Biochemist: The target is a ChbG/HpnK family deacetylase from Enterococcaceae.

Target sequence: MMHCIKKRFQMKAEHYLIVSADDFGLVPSVTEGIIEGLSNGCITETNYIATSDYCVEAARLAKINQINHMGIHLNLEIGRSCYNGSKLPNEIMIVGTSEYYEWVEKEFFAQCEYLLNQGLILTHLTYHKNIIIDYKMADIIIKIAQFYDVPIRRVTDERLNTYLTNAGIKMPDKRISNVVGIDYSINYLYESLKISNGNNSSVVEVICHPGYLSEELSKVSSLDTSRLKELKLFTDLQTICMIRKEGYKLKNYSILGEK

Starting nanobody: EVQLVESGGGLVQPGGSLTLSCAASGFTSGIRLMAWYRQAPGKKRELVAGVSSGGLTHYMDSVKGRFTISRDNAKNSVYLQMNSLRAEDTAVYYCAAFSRNGEISLYWGQGTLVTVSS

Predicted starting complex, target first:
């Protein structure tokens, strides 16, 4: 007796890696390093700081280098507010008040609009440091992501990630950070990229902070020499070969928006 | 060919009303976001109001309670009802659309002038 079995032709599981460089536009040496990684390395995505003194020049350089799409790097501490021009961080408002959250929402929309006004295409939301720490901040991110219909970077709190995905917001399945500043950075990345569920397709985001050194950088960021190490890591052919050997295809955030 | 065609601009007295309309054509995929921007002389172009394909709206502070955005997904059209108009609302109003055509693309209309003057 022939068994009545539904035959399934399962597609081979696909594993995608987004290599995402934060702090585009922070200072010129960081912008130059990110462009190097995008052009000649395995960096696949970058995230724009709309509040820095250097953000307009960074957008010009991006367009010259055929980098027309990027994420916004939502930021509450660097430079000047896109909403009202005041210095960041906002030292007048008390964090956690209704007034603070109302201002944050306006500021984040203004940062997204600033990116668009530079002639760039907004593709996803990211954030500078761990600022999405409660449900009120998550609600603001939901509003912005739904308004622009873009995916977001996973936050560190898995309860907030569940809340965000329950609202229909798309995000990578996993994020990897902390590849900075150690002698074994490729080994750390290798161990972090091992596929633990080969039966399911996945999208993994590796967060990096590549850049060249400069005097301007040392004034605004404690991440200076580590940026050069990360730039070397993500422009090294050994890294590219290892990523492919582990079964990853390099992609940008558009993979999350495709049907 | 993608086109955004605005209509409804004109001269109106303070306290008056106008309705702006924008019809989108030539899109091969869904339109994610439709919005109205405005640019007053000597100022940056700014978002006035937007509405997602799912109906989520956003308004700039100075127009909340006075302006209402709506869209008709079947017609790919967006409307801006402007009430209690003030002199500072004088600007060229631009329709904008964000496409889902594989890559995200932003399209602009030619603009329609709104003048609020006695």
């Amino acid at each position: 007796m022939m068994h009545c079995i539904k035959k399934r032709f399962q597609m081979k599981a696909e594993h995608y890696l987004i290599v995402s460089a934060d702090d585009f536009g922070l200072v010129p040496s960081v912008t130059e390093g990110i462009i190097e990684g995008l052009s000649n390395g395995c960096i696949t995505e970058t995230n724009y700081i709309a509040t820095s003194d250097y953000c307009v020049e960074a957008a010009r350089l991006a367009k010259i280098n055929q980098i027309n799409h990027m994420g916004i790097h939502l930021n509450l501490e660097i430079g000047r507010s896109c909403y009202n021009g005041s210095k960041l961080p906002n030292e007048i408002m008390i964090v956690g008040t209704s007034e603070y959250y109302e201002w944050v929402e306006k500021e984040f929309f203004a940062q997204c609009e600033y990116l668009l006004n530079q002639g760039l295409i907004l593709t996803h939301l990211t954030y500078h440091k761990n600022i999405i720490i409660d449900y009120k901040m998550a609600d603001i991110i939901i509003k912005i992501a739904q308004f622009y219909d873009v995916p977001i970077r996973r936050v560190t709190d898995e309860r907030l990630n569940t809340y965000l995905t329950n609202a229909g917001i798309k995000m990578p399945d996993k994020r990897i950070s902390n590849v900075v500043g150690i002698d074994y950075s490729i080994n750390y990345l290798y161990e972090s990229l091992k596929i633990s569920n080969g039966n399911n397709s996945s999208v993994v985001e590796v967060i990096c902070h590549p850049g060249y050194l400069s005097e301007e950088l040392s004034k605004v960021s404690s991440l200076d020499t580590s940026r050069l190490k990360e730039l070397k890591l993500f422009t090294d052919l050994q890294t590219i070969c290892m990523i492919r050997k582990e079964g990853y295809k390099l992609k940008n955030y558009s993979i999350l928006g495709e049907k | 060919e993608v086109q955004l065609v605005e209509s409804g601009g004109g001269l109106v007295q303070p306290g008056g009303s106008l309705t702006l309309s924008c019809a989108a054509s030539g899109f091969t995929s869904g339109i994610r976001l439709m919005a109205w921007y405005r640019q007053a002389p000597g100022k940056k172009r700014e978002l006035v109001a937007g509405v997602s394909s799912g109906g989520l709206t956003h308004y700039m502070d100075s127009v909340k309670g006075r302006f209402t955005i709506s869209r008709d997904n079947a017609k790919n059209s967006v409307y801006l009802q402007m009430n209690s108009l003030r002199a500072e609302d004088t600007a060229v109003y631009y329709c904008a659309a964000f496409s889902r055509n594989g890559e995200i693309s932003l399209y602009w209309g030619q603009g329609t002038l709104v003048t609020v003057s006695s």

Structural biologist: All structures and binding outcomes here are computed predictions, not assay results.

Biochemist: The first trial makes L56->V and I104->W in the nanobody. L56 in CDR2 lies against target Q146 and F147, and I104 in CDR3 against target I121 and T123. How does predicted affinity compare with the start?

Structural biologist: It is far higher, so this becomes the baseline. V56 keeps the same partners. W104 does too, adding target V150 and a backbone hydrogen bond to target H69. The larger ring probably covers that surface better, though either substitution could contribute.

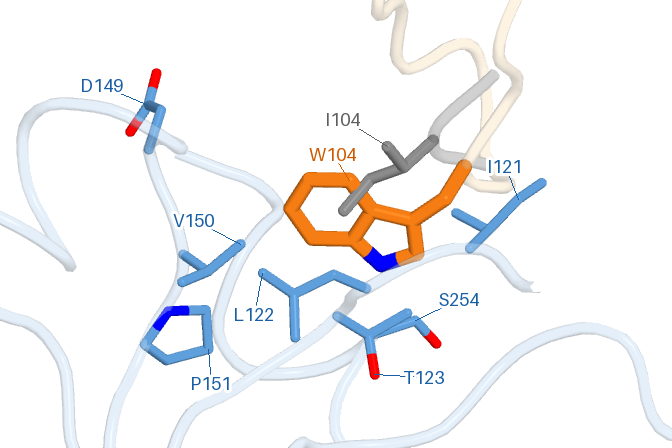
I104->W near target I121, T123 and V150, with the old side chain gray, the new one orange and target residues blue. In every panel, a dashed line is a polar contact in that particular model; the discussion ignores those that don't recur across predictions.

Biochemist: In CDR2, G50 grazes target F147 and S52 rests against it. Should G50->R with S52->R be avoided?

Structural biologist: Yes, predicted binding drops sharply. No reliable pose emerges, so crowding of F147 by two long, charged side chains is only an inference.

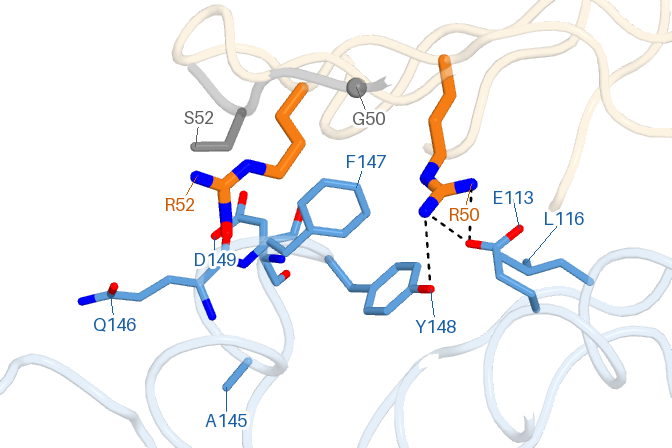
G50->R and S52->R near target E113, Q146 and F147.

Biochemist: H58 in CDR2 sits against target F109 and F147. Does H58->Y sacrifice binding strength?

Structural biologist: Yes, a great deal in the prediction. Tyrosine touches the same two rings, so its contacts don't explain the loss.

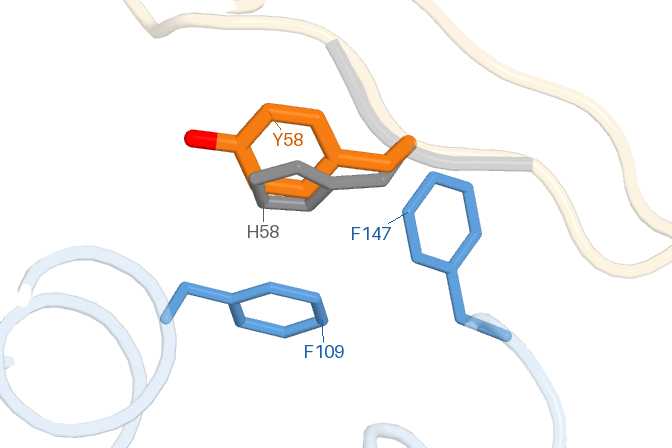
H58->Y beside target F109 and F147.

Biochemist: R32 in CDR1 forms a salt bridge with target D149, while G50 just reaches target F147. How does R32->Y with G50->N compare with the baseline?

Structural biologist: Its computed affinity falls far short, and its pose is uncertain. Tyrosine cannot supply the positive charge, and asparagine may not fit where glycine does.

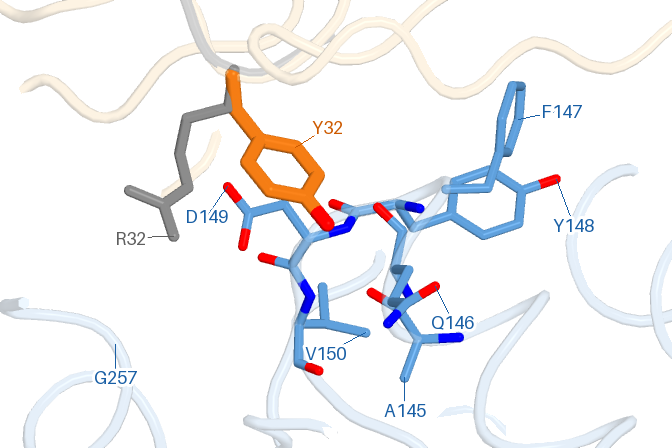
R32->Y near target D149 and G257, with the variant laid onto the earlier design's pose.

Biochemist: Should S52->W, replacing the serine against target F147, be avoided?

Structural biologist: Yes, modelled binding drops steeply, with no dependable pose. Tryptophan and arginine are both bulky, which suggests little room at this position.

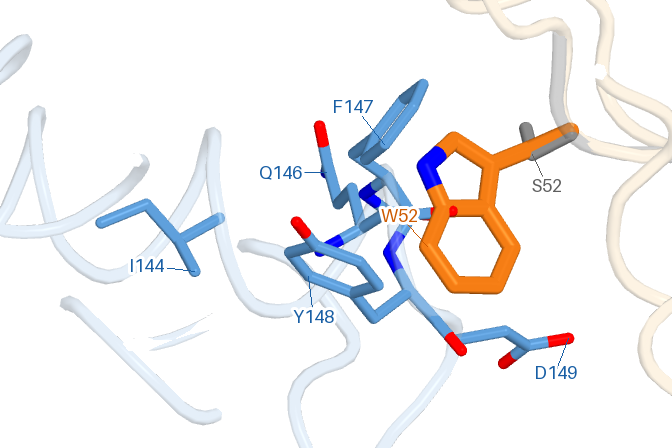
S52->W near target Q146, F147 and Y148, with the variant laid onto the earlier design's pose.

Biochemist: V56 touches target Q146 and F147, and H58 touches target F109 and F147. Does V56->T with H58->Y sacrifice strength?

Structural biologist: Yes, the predicted loss is large, and the binder cannot be placed confidently. H58->Y is already costly alone, so threonine's effect is unclear.

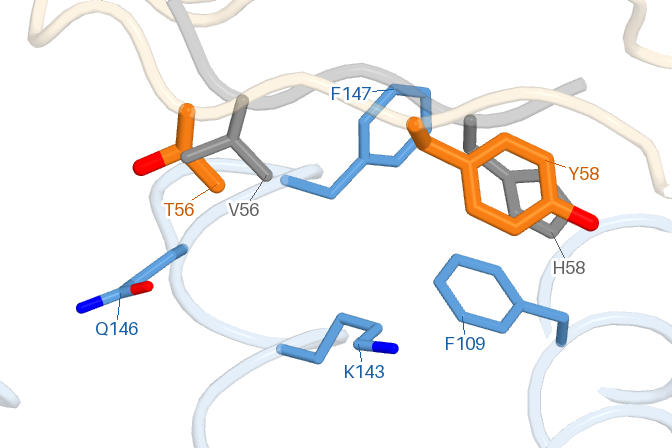
V56->T and H58->Y near target F109, Q146 and F147.

Biochemist: In CDR3, F98 leans on target I121, while S99 has no steady partner. How does F98->Y with S99->V compare?

Structural biologist: It is predicted to outperform the baseline, and both substitutions carry forward. Y98 keeps that contact and hydrogen-bonds to the backbone of target L122, plausibly anchoring the ring through its hydroxyl. V99 makes no steady contact but might shape the loop. Binder R32 and R100 also gain hydrogen bonds to the target backbone, at G257 and S254 respectively.

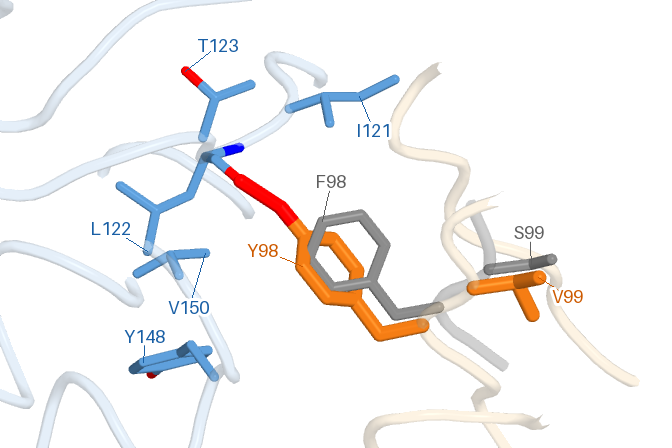
F98->Y and S99->V, shown with target I121, L122 and T123.

Biochemist: Further along CDR3, G102 brushes target S254 and E258, and E103 brushes target H69 and S254. Should G102->A with E103->L be avoided?

Structural biologist: Yes, expected binding drops greatly. A102 has no steady contact, L103 only grazes target I121, and the hydrogen bonds just gained by R32 and R100 disappear. The loop may need glycine's flexibility, though replacing the glutamate could matter too.

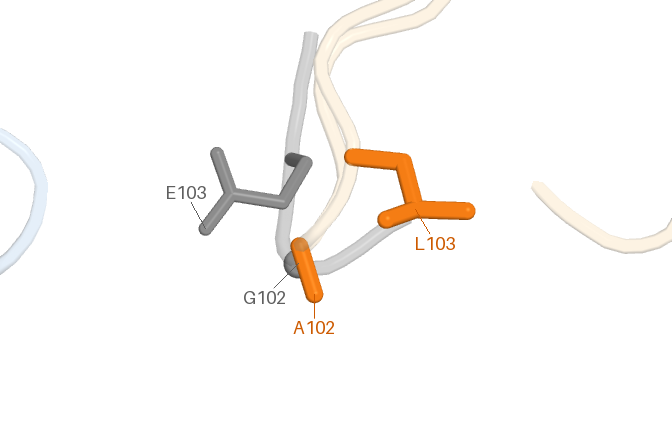
G102->A and E103->L, with the old binder laid onto the new pose and no target residue close enough to draw.

Biochemist: Binder R100 hydrogen-bonds to the target backbone at S254, L256 and G257 and forms a salt bridge with target E258. S29 in CDR1 has no steady contact. Does S29->W with R100->I sacrifice strength?

Structural biologist: Yes, predicted strength declines. I100 merely rests on target G257, and W29 finds no partner. Isoleucine's side chain cannot hydrogen-bond, which may matter, but W29 could share the blame.

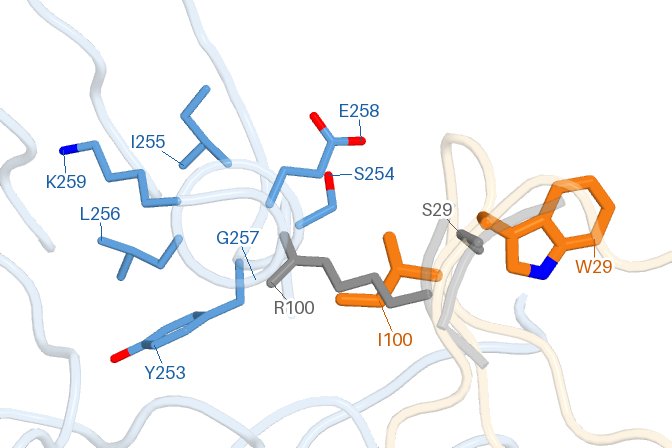
S29->W and R100->I, shown with target S254, G257 and E258.

Biochemist: How does S29->D alone, replacing that same unengaged serine, compare with the baseline?

Structural biologist: It falls short in computed affinity. D29 has no steady contact either, and binder R100 stops packing against target S254. The effect may be indirect, since the contacts offer no clear cause.

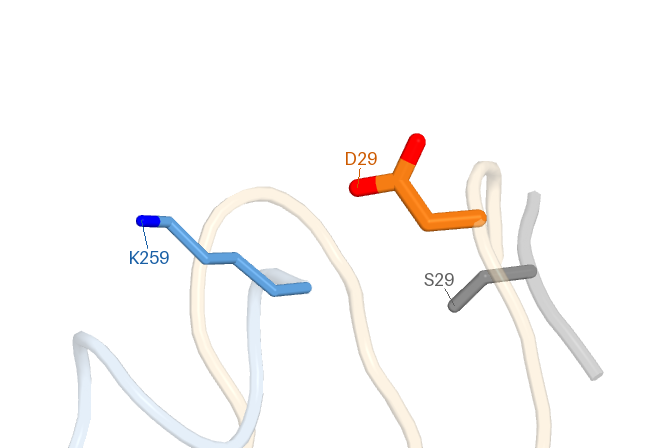
S29->D, shown with target K259.

Biochemist: R32 now holds both target D149 and the backbone of target G257, while G50 still skims target F147. Should R32->H with G50->I be avoided?

Structural biologist: Yes, predicted binding is much weaker, with no trustworthy pose. Histidine is shorter than arginine and mostly neutral, and isoleucine may crowd F147. Either could be responsible.

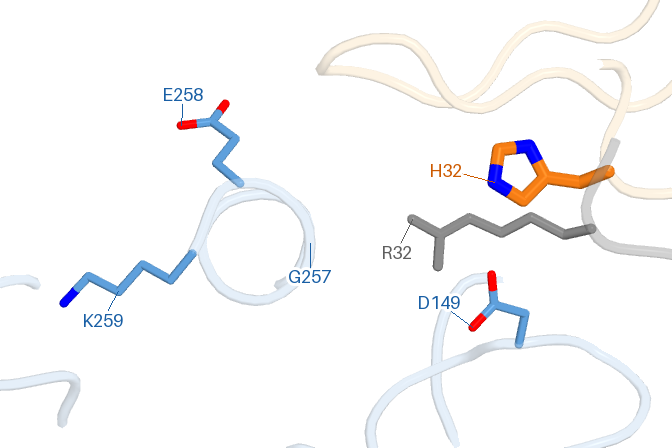
R32->H near target D149, G257 and K259.

Biochemist: W104 now lies against target T123, V150, P151, Y253 and S254, with its backbone bonded to target H69. Binder N101 has no steady contact. Does N101->R with W104->R sacrifice strength?

Structural biologist: Yes, the modelled loss is large. R104 holds nothing steadily, and R101 only skims target G257 and E258. Arginine is probably a poor replacement for a broad ring on this largely nonpolar patch.

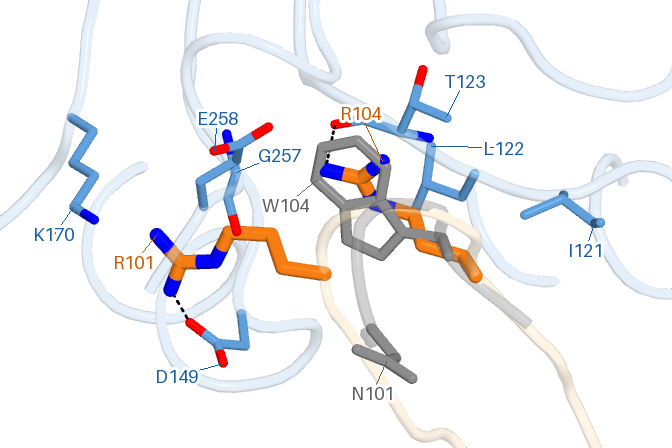
N101->R and W104->R, shown with target I121, T123, G257 and E258.

Biochemist: Y98 touches target I121 and bonds to the backbone of target L122. How does Y98->F, with N101->D at that unengaged position, compare?

Structural biologist: Its predicted affinity falls below the baseline. F98 makes only glancing contacts, and D101 has no steady partner. That fits a useful tyrosine hydroxyl, although the added charge could also contribute.

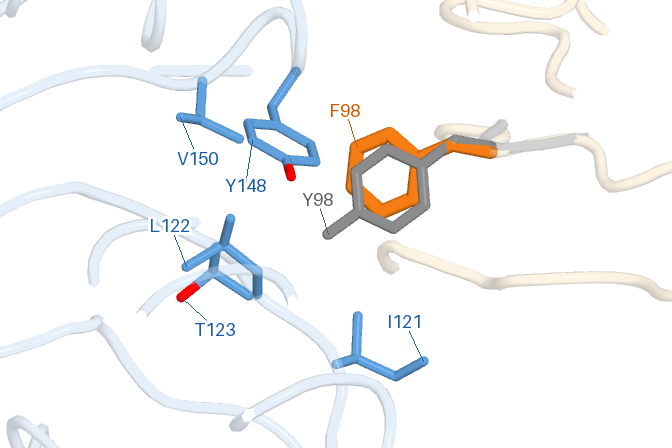
Y98->F near target I121, L122, Y148 and V150.

Biochemist: Should S29->M with R100->H be avoided? S29 has no steady partner, while R100 engages target S254 and L256 through E258.

Structural biologist: Yes, computed binding drops for this pair. Neither new residue makes steady contact, and this trial cannot separate their effects.

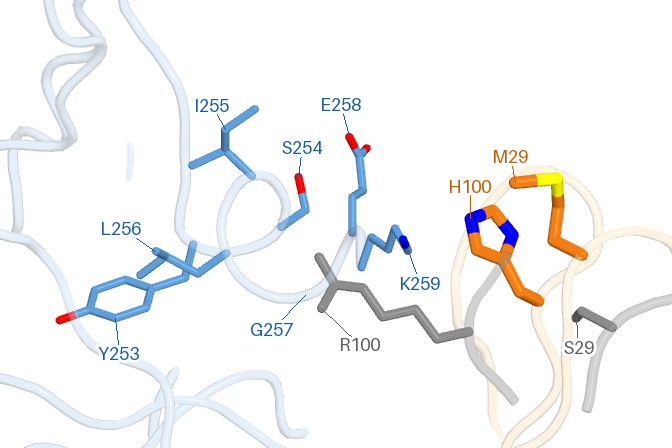
S29->M and R100->H, shown with target S254, G257 and E258.

Biochemist: Does R100->H alone, replacing the arginine that makes those backbone bonds and the salt bridge, sacrifice strength?

Structural biologist: No, predicted strength improves, and this becomes the baseline. H100 hydrogen-bonds to both the backbone and side chain of target S254 and rests against target G257 and E258. The backbone of binder G102 also bonds to S254. A compact polar ring seems to suit this spot even without the salt bridge, which points to S29->M as the previous trial's liability.

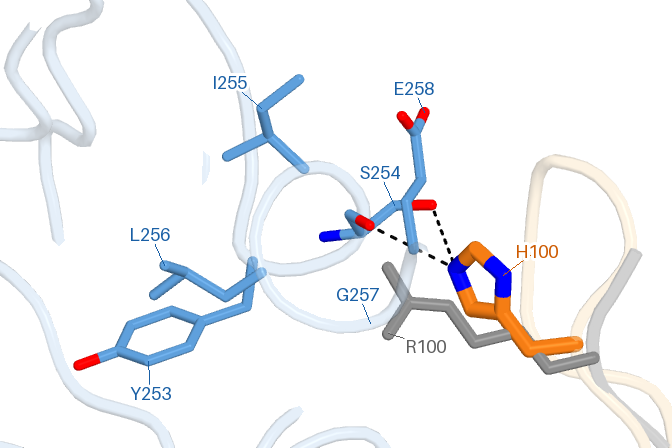
R100->H near target S254, G257 and E258.

Biochemist: R32 contacts target D149, G257 and now K259, while L33 sits on target F147 and Y148. How does R32->K with L33->V compare?

Structural biologist: It falls far short of the baseline in predicted affinity. K32 keeps the salt bridge but loses the other two partners, while V33 keeps both of its own. Binder H100 and G102 each lose a hydrogen bond to target S254. Arginine's reach or leucine's bulk may matter, or both.

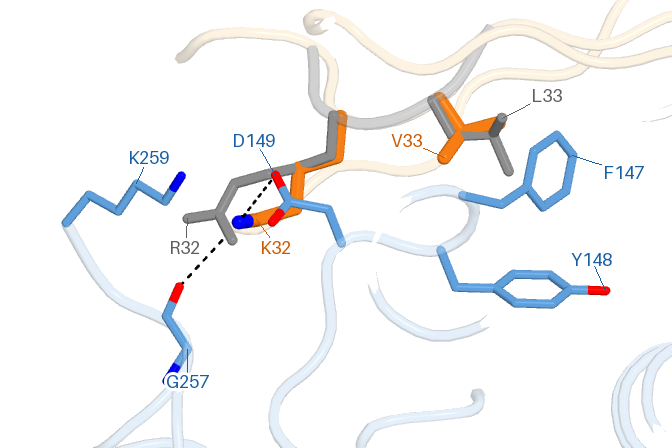
R32->K and L33->V near target F147, Y148 and D149.

Biochemist: On this baseline, W104 covers its earlier patch plus target G257, and N101 remains unengaged. Should N101->R with W104->R be avoided here?

Structural biologist: Yes, modelled binding again drops sharply. R104 just brushes target I121, R101 grazes target S254 and E258, and binder H100 loses both bonds to S254. The tryptophan may help seat the whole loop, though neither substitution is tested alone.

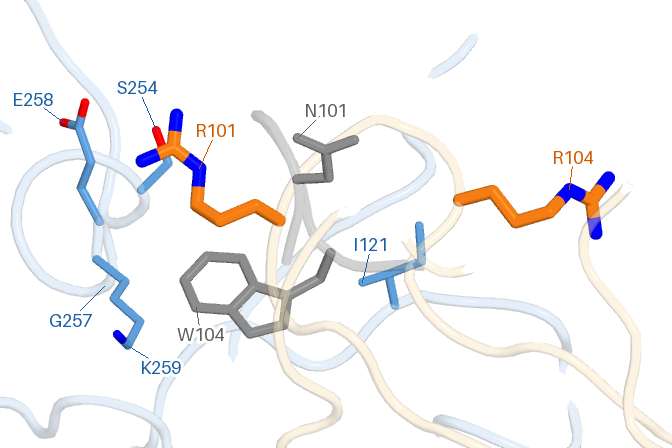
N101->R and W104->R with target I121, S254 and E258, the old binder laid onto the new pose.

Biochemist: Which design ranks best overall?

Structural biologist: The one carrying L56->V, F98->Y, S99->V, R100->H and I104->W. It is predicted to bind far better than the start, with a confidently modelled interface.

Final sequence: EVQLVESGGGLVQPGGSLTLSCAASGFTSGIRLMAWYRQAPGKKRELVAGVSSGGVTHYMDSVKGRFTISRDNAKNSVYLQMNSLRAEDTAVYYCAAYVHNGEWSLYWGQGTLVTVSS

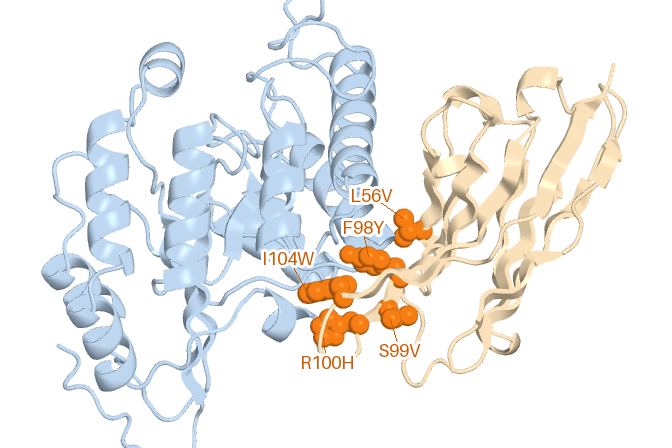
The final complex, with the target pale blue, the binder pale orange and side chains that differ from the start as orange spheres.

Biochemist: What does this target want from a binder?

Structural biologist: The predictions favor three rings in CDR3: tryptophan at 104 over target T123, V150, P151 and Y253, tyrosine at 98 bonding to the backbone of target L122, and histidine at 100 bonding to target S254. They also favor keeping arginine at 32, opposite target D149.

Around target F147, the preferred binder has nonpolar L33, L47 and V56, small residues at 50 and 52, and histidine at 58. Its framework adds polar links that no trial varies: Y37 to target E113, the R45 backbone to target N117, and D61 to target Y83 and K106.

The predictions disfavor bulk at binder position 52, tyrosine at 58, and replacing S29, despite its lack of steady contact. Enlarging G50, shortening L33, altering G102 and E103, or putting arginine at 101 and 104 also looks unfavorable, though that evidence comes only from paired substitutions.